Designing a nanobody against a Spirochaetales glutaredoxin

The site on this glutaredoxin poses a problem of mixed chemistry. A partly hydrophobic strand runs between acidic loop residues, while a nearby helix presents both positive and negative charges. A binder must cover the nonpolar patches and still find partners for the polar groups it buries.

Target sequence: MFDYVEYITVEGPNKNHDVEVYALSTCGFCKRALAFLRDQGISHRYIHVDLIPIEIKNKIKEALHDQFKEHVSFPFAVIDGKTTLIGFIESDWRKTLLDTK

Starting nanobody (VHH): QVQLQESGGGLEQPGGSLRLSCATSGVTFSLYEVGWYRQAPGKQRELVATFTSRGNTDYADFVEGRFTISRDNAKNTVYLQMNGLRPEDTAVYYCHALVPRGSRRVLLQYWGQGTQVTVSS

Structure prediction before any mutation:
């Protein structure tokens, strides 16, 4: 969502949602969230915020907090620019990303 | 076209060992990331181990030091050495790769067909 962030895009056959993940490279729940997206074939983009300059990481955290009014912890996912998934709770991720409407 | 072919699965006793291989073909440049997932019957596919884009290895917590991922670039092959096998390691093991499409910022996913590992109870 932010034009100053150099996201990495992982393409998958499921493009039903715009999925954007902010993660830490050493976080087990972040690894599980990204693995879930890959296993389910969900197209997504992500960034490991611990691997970019701290100033950019702080700017991201402030912007996410200001936009979504949420405490920022990782993984932090933004779905379709509106819905947030914070932490990896697989049932919540399935409901948001795989339930048909 | 990129293809991943797993081999080396089989039946083993608890405490035994197996070495899985993933031969890669159709890649004209370095893989961004390669690794192993597994899927037990009735369960979701879960990450086991990867080589990351920086050449570092990473393992799921349940591995507990029993498995080692490695690669042989001359053979275009990635290995998973599995030691101390337990019945709960019974699953189909899949090779997974992330391959850049032009730039390193857009990655395509590839999956192998899987190789069965069965550890007797």
């Amino acid at each position: 969502m932010f034009d100053y962030v150099e996201y990495i895009t992982v393409e998958g056959p499921n493009k039903n949602h715009d999925v954007e993940v902010y993660a830490l490279s050493t976080c087990g729940f972040c690894k599980r969230a990204l693995a879930f997206l890959r296993d389910q074939g969900i197209s997504h983009r992500y960034i490991h915020v611990d691997l970019i300059p701290i100033e950019i990481k702080n700017k991201i955290k402030e912007a996410l907090h200001d936009q979504f009014k949420e405490h920022v912890s990782f993984p932090f996912a933004v779905i379709d620019g509106k819905t947030t998934l914070i932490g990896f709770i697989e049932s919540d991720w399935r409901k948001t990303l795989l339930d048909t409407k | 076209q990129v293809q991943l072919q797993e081999s080396g699965g089989g039946l083993e006793q608890p405490g035994g060992s197996l070495r899985l291989s993933c031969a890669t073909s159709g890649v004209t440049f370095s893989l961004y990331e390669v690794g192993w997932y597994r899927q037990a019957p009735g369960k979701q596919r879960e990450l086991v181990a990867t080589f990351t884009s920086r050449g570092n290895t990473d393992y799921a917590d349940f591995v507990e030091g029993r498995f080692t991922i490695s690669r042989d670039n001359a053979k275009n092959t990635v290995y998973l050495q599995m030691n101390g096998l337990r019945p709960e390691d019974t699953a189909v093991y899949y090779c997974h790769a992330l391959v850049p499409r032009g730039s390193r910022r857009v990655l395509l996913q590839y999956w192998g067909q899987g190789t069965q590992v069965t550890v007797s109870s």

Residues are numbered sequentially along each chain, without an antibody numbering scheme. All structures and binding effects described here come from computation, not experiment.

In the starting model, the binder's CDR3 loop lies along target residues I8, T9 and V10, pairing backbone to backbone and placing arginines against the flanking E6 and E11. Binder residues from all three CDRs and the framework meet the target helix at K31, A35, R38 and D39. Every mutation is made in the binder, and each mutant is compared with the template, the best design up to that point.

1. Y32L scores far below the template. Y32, in CDR1, only grazes target I8 and Y46, yet with leucine there the complex cannot be modelled with confidence. Such light contacts do not explain so large a loss, although the aromatic ring may help to support the binder's own loops.

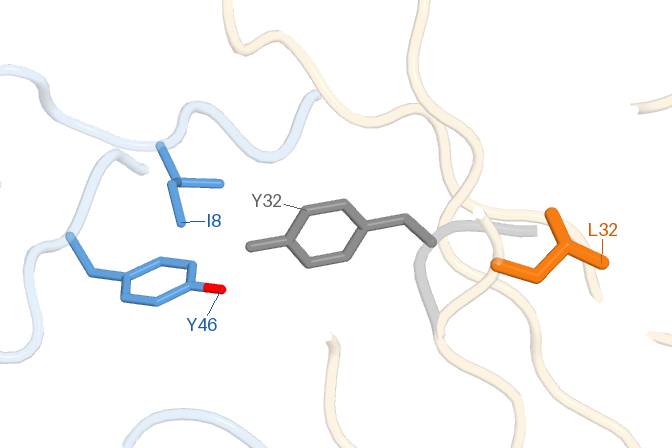
Y32L beside target I8 and Y46, with the old side chain in gray, the new one in orange and target residues in blue. The close-ups each come from a single predicted structure, whose polar contacts are dashed; only those that persist from model to model count as bonds in the text.

2. D58Y is predicted to bind better. In CDR2, D58 packs against target K31 and forms a salt bridge with it. Tyrosine gives up the charge pair but keeps the packing, and binder framework residue L47 gains a contact with target A35. A broad ring against the lysine's hydrocarbon stem may be worth more than an exposed salt bridge. D58Y enters the template.

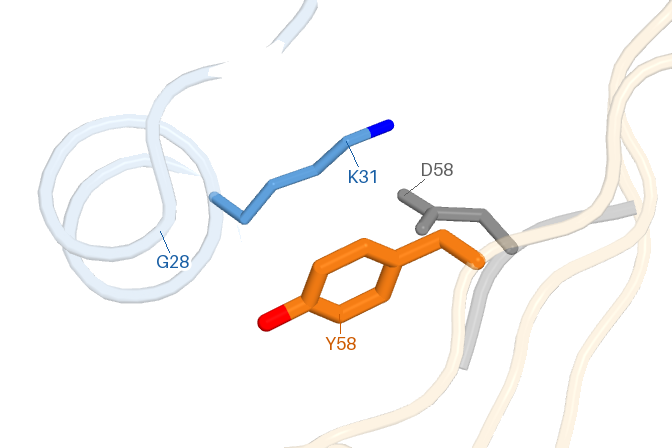
D58Y with target G28 and K31.

3. H96V + R104K ranks far worse. Both positions are in CDR3, where H96 packs against target R38 and R104 brushes target I8. The mutant has no reliable binding geometry. Valine may be too short to replace the histidine ring against R38, but the two mutations cannot be judged separately.

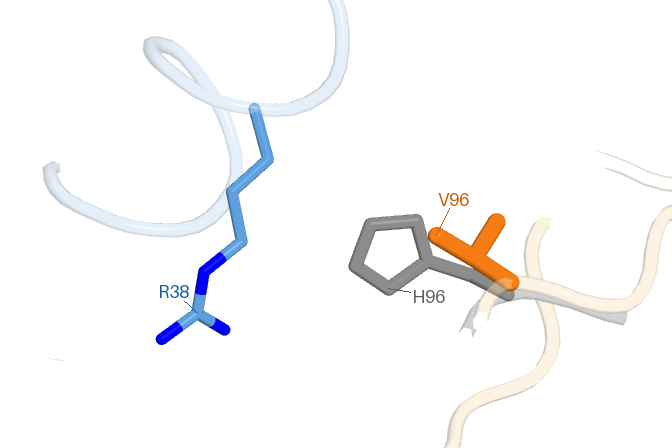
H96V with target R38.

4. With L107T, the modelled interface deteriorates sharply, and no dependable arrangement remains. L107, in CDR3, packs against target I8 and V10 while its backbone hydrogen-bonds to T9 and E11. Threonine could in principle make the same backbone bonds, so the likely cost is a shorter, more polar side chain over a hydrophobic patch.

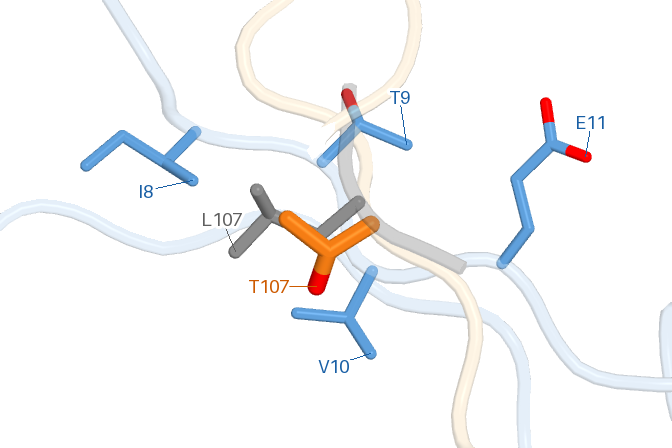
L107T, overlaid on the template's pose, with target I8, T9, V10 and E11.

5. Y59N + L108R scores above the template. Position 59, in CDR2, makes no lasting target contact as either residue. In CDR3, arginine replaces the packing of L108 against target E11 with a salt bridge. That pairing suits an acidic neighbor, though an indirect contribution from N59 cannot be excluded. Both mutations are carried forward.

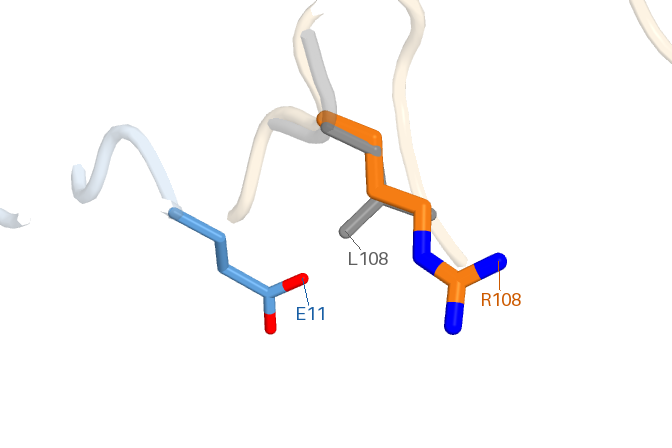
L108R with target E11.

6. R108Y ranks about level with the template. Tyrosine packs against target E11 in place of the salt bridge, and binder R101 also loses its salt bridge to E11. Packing apparently makes up for the lost charge pairs, so position 108 need not be positive. The template keeps R108.

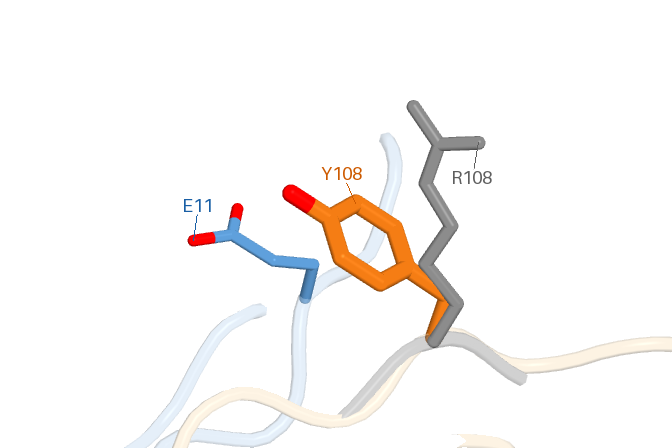
R108Y with target E11.

7. E33L + R105F is a much poorer predicted binder. In the template, E33 of CDR1 forms a salt bridge with target R38. R105 of CDR3 packs against target E6, pairs with its charge and makes a backbone hydrogen bond to T9. The mutant's placement is uncertain, plausibly because two charged target residues now face nonpolar side chains, but either mutation could be responsible.

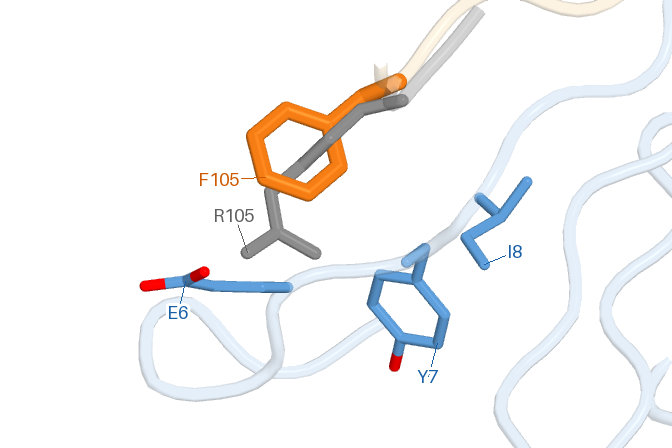
R105F, overlaid on the template's pose, with target E6, Y7 and I8.

8. Y58V is predicted to bind far worse. Valine still packs against target K31, and binder R101 and R105 even gain packing against target E11 and I8, respectively. The contacts therefore do not account for the loss. A small branched side chain may be a poor substitute for the flat face of tyrosine.

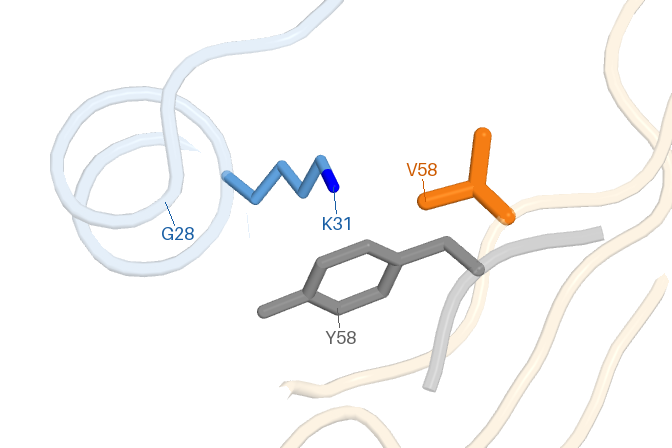
Y58V with target G28 and K31.

9. H96F + R105F scores far below the template and yields no trustworthy complex. Phenylalanine at 96 keeps a ring available to target R38 but lacks histidine's hydrogen-bonding nitrogens. At 105 it removes the charge that complements target E6. R105F has now appeared in two much weaker models, which casts suspicion on it without isolating its effect.

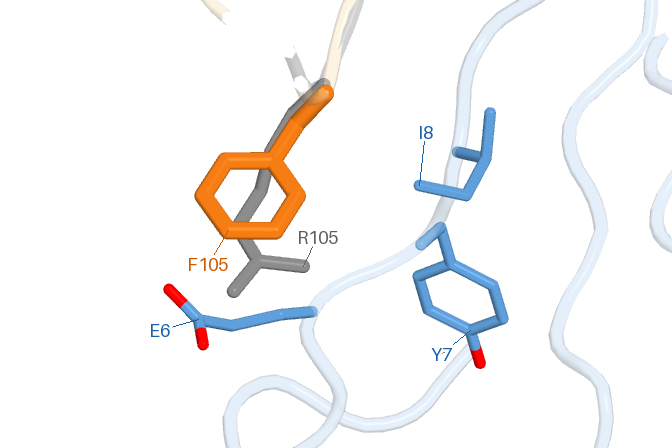
R105F with target E6, Y7 and I8.

10. For Y58Q + V106P, the ranking is far worse. Y58 normally rests against target K31, and V106, in CDR3, against target E11; the mutant finds no well-defined fit. Glutamine removes the ring, while proline constrains the backbone between two residues that pair with the target strand. Either change could disturb the interface.

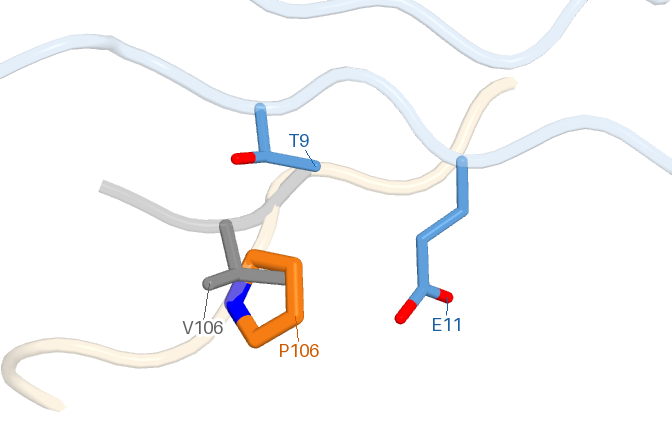
V106P, overlaid on the template's pose, with target T9 and E11.

11. H96K is a far poorer predicted binder, with no convincing position on the target. This single mutation shows that the residue packed against target R38 matters in its own right. Lysine probably brings charge repulsion, and it also removes the compact ring, a loss it shares with the earlier valine.

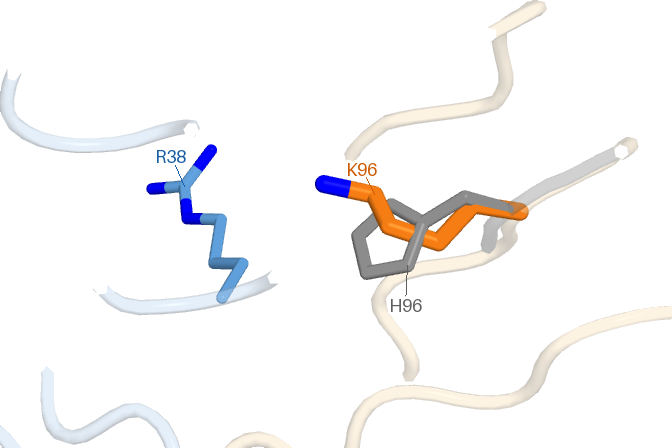
H96K, overlaid on the template's pose, with target R38.

12. R54S + Q109D ranks far below the template, and its docking is unresolved. R54, in CDR2, has no persistent target contact in the template. Q109, in CDR3, packs against target V10 and R38 and hydrogen-bonds to the backbone of E11. A shorter, negatively charged aspartate may fail to span these partners, making it the likelier cause, though R54S is not tested alone.

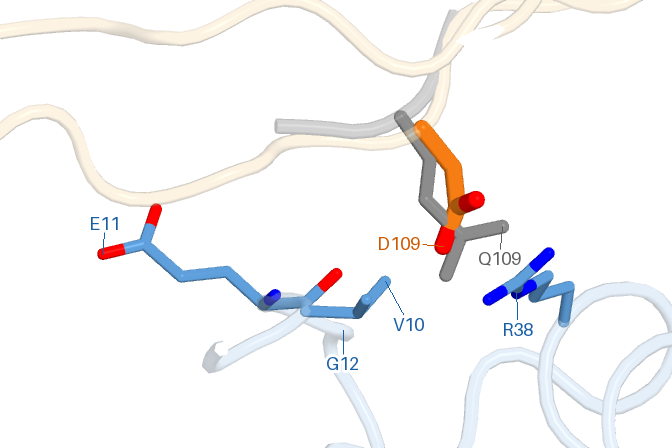
Q109D, overlaid on the template's pose, with target V10, E11, G12 and R38.

13. Under Y58R + R105K, the modelled interface deteriorates severely, leaving no reliable contacts to inspect. Arginine at 58 would set a positive charge beside target K31. Lysine at 105 keeps the charge that suits target E6 but offers fewer hydrogen-bond donors than arginine. Whether lysine alone would serve remains open.

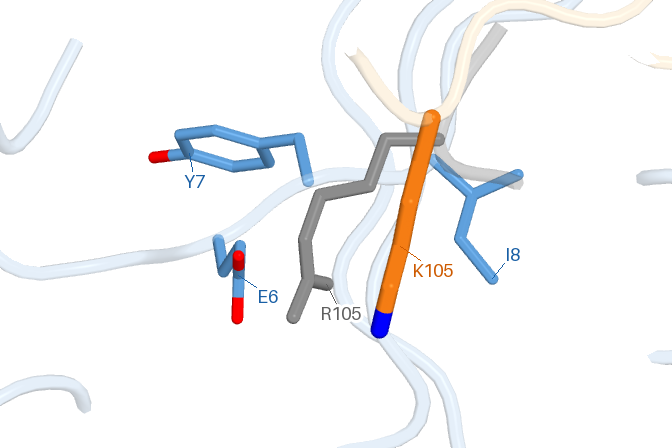
R105K with target E6, Y7 and I8.

14. E33D + R105V is predicted to bind much worse, again without a settled geometry. Aspartate preserves the charge at 33 but has less reach toward target R38, and valine cannot form the salt bridge to target E6. The same two charge pairs are at stake as in mutant 7, and their contributions remain entangled.

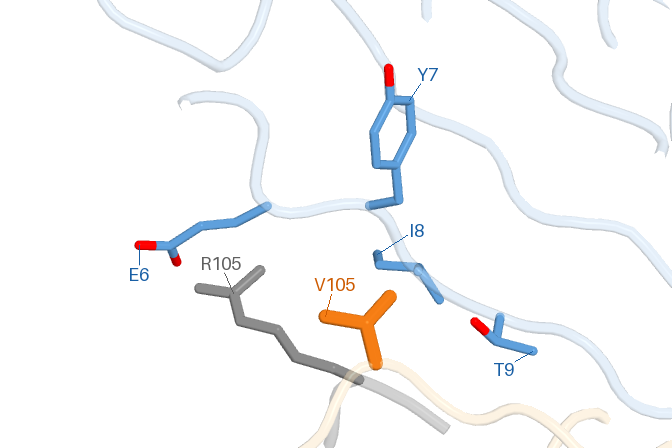
R105V, overlaid on the template's pose, with target E6, Y7, I8 and T9.

15. Y32W + R104H ranks worse. Tryptophan packs against target I8, which tyrosine only grazes, while histidine at 104 touches I8 as lightly as arginine does. Added contact evidently does not ensure a better model. The bulky indole or the loss of arginine may carry a cost that these contacts do not reveal.

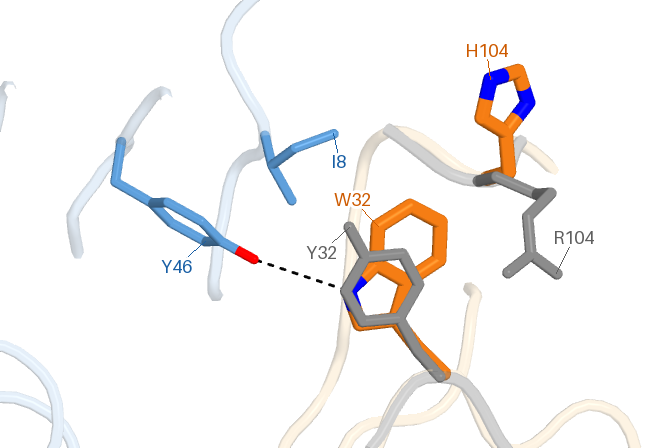
Y32W + R104H with target I8 and Y46.

16. V106A scores far below the template. Valine packs against target E11, whereas alanine loses that contact and merely skims T9. Valine's branched side chain also favors an extended backbone, so its removal may both uncover the target and loosen the strand pairing of CDR3.

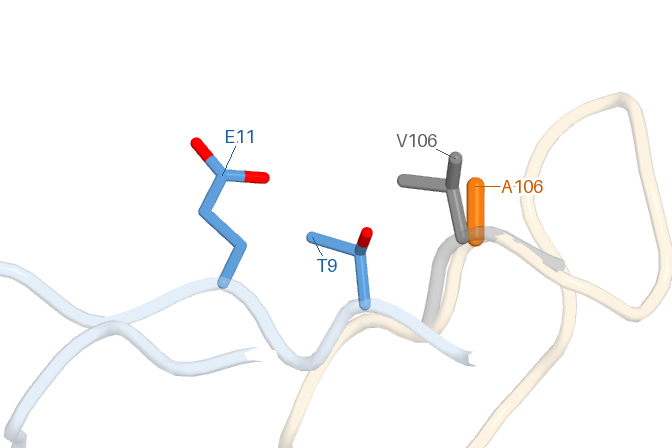
V106A with target T9 and E11.

17. With Y32F + T52S, the modelled interface improves. Phenylalanine packs against target I8, turning a marginal contact into a steady one, while CDR2 position 52 has no regular target contact before or after. Given the leucine and tryptophan mutants, a nonpolar six-membered ring seems a good fit at 32, although S52 may share the credit. Both mutations join the template.

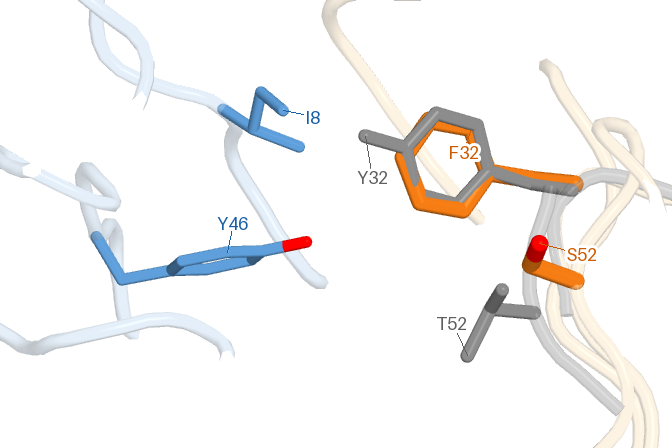
Y32F + T52S with target I8 and Y46.

18. Y58G is predicted to bind worse. Glycine has no side chain to lay against target K31, and the contact disappears, supporting a packing role for tyrosine. The penalty is smaller than for valine on the preceding template, so side-chain size alone does not explain this position. Y58 is retained.

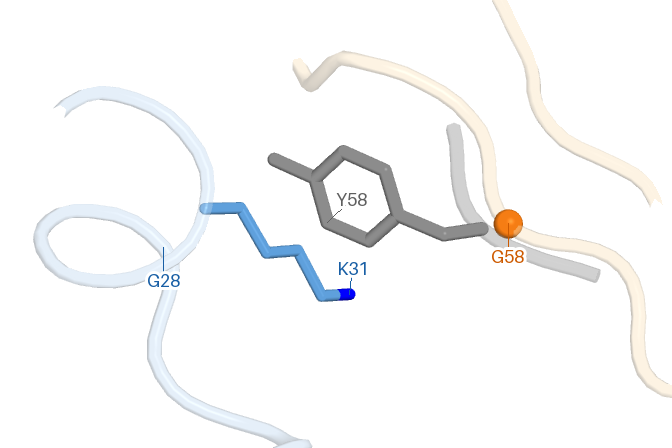
Y58G with target G28 and K31.

The best design is mutant 17, which carries Y32F + T52S + D58Y + Y59N + L108R. It ranks far better than the starting nanobody, and its interface is predicted with confidence.

Final sequence: QVQLQESGGGLEQPGGSLRLSCATSGVTFSLFEVGWYRQAPGKQRELVATFSSRGNTYNADFVEGRFTISRDNAKNTVYLQMNGLRPEDTAVYYCHALVPRGSRRVLRQYWGQGTQVTVSS

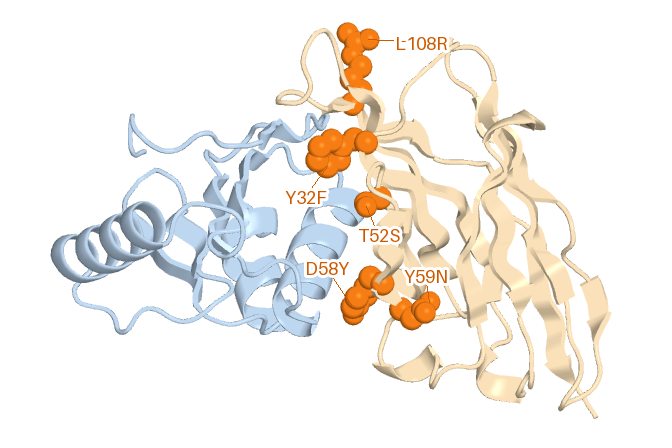
The final complex, with the target in pale blue, the binder in pale orange and side chains that differ from the start as orange spheres.

Along the target strand, the predictions favor an extended CDR3 that pairs with the backbone of T9 and E11 and supplies hydrophobic bulk. Binder L107 covers target I8 and V10, V106 lies against E11, and F32 adds a ring against I8. The acidic flanks are met by binder R105 at E6 and by R101 and R108 at E11, although tyrosine does about as well at 108. Binder Q109 links this region to the helix.

On the helix, the models favor an aromatic tyrosine at 58 against target K31, with binder H96 and the acidic E33 meeting target R38. The framework adds Y37 and L47 against target A35, R45 and W111 against D39, and a hydrogen bond from Q44 to R94, though none of these positions is varied.

The clearest changes to avoid are leucine at 32, valine or glycine at 58, lysine at 96, and trimming V106 to alanine or L107 to threonine. E33, R105 and Q109 are also best kept, with the caution that the predictions against replacing them come only from double mutants.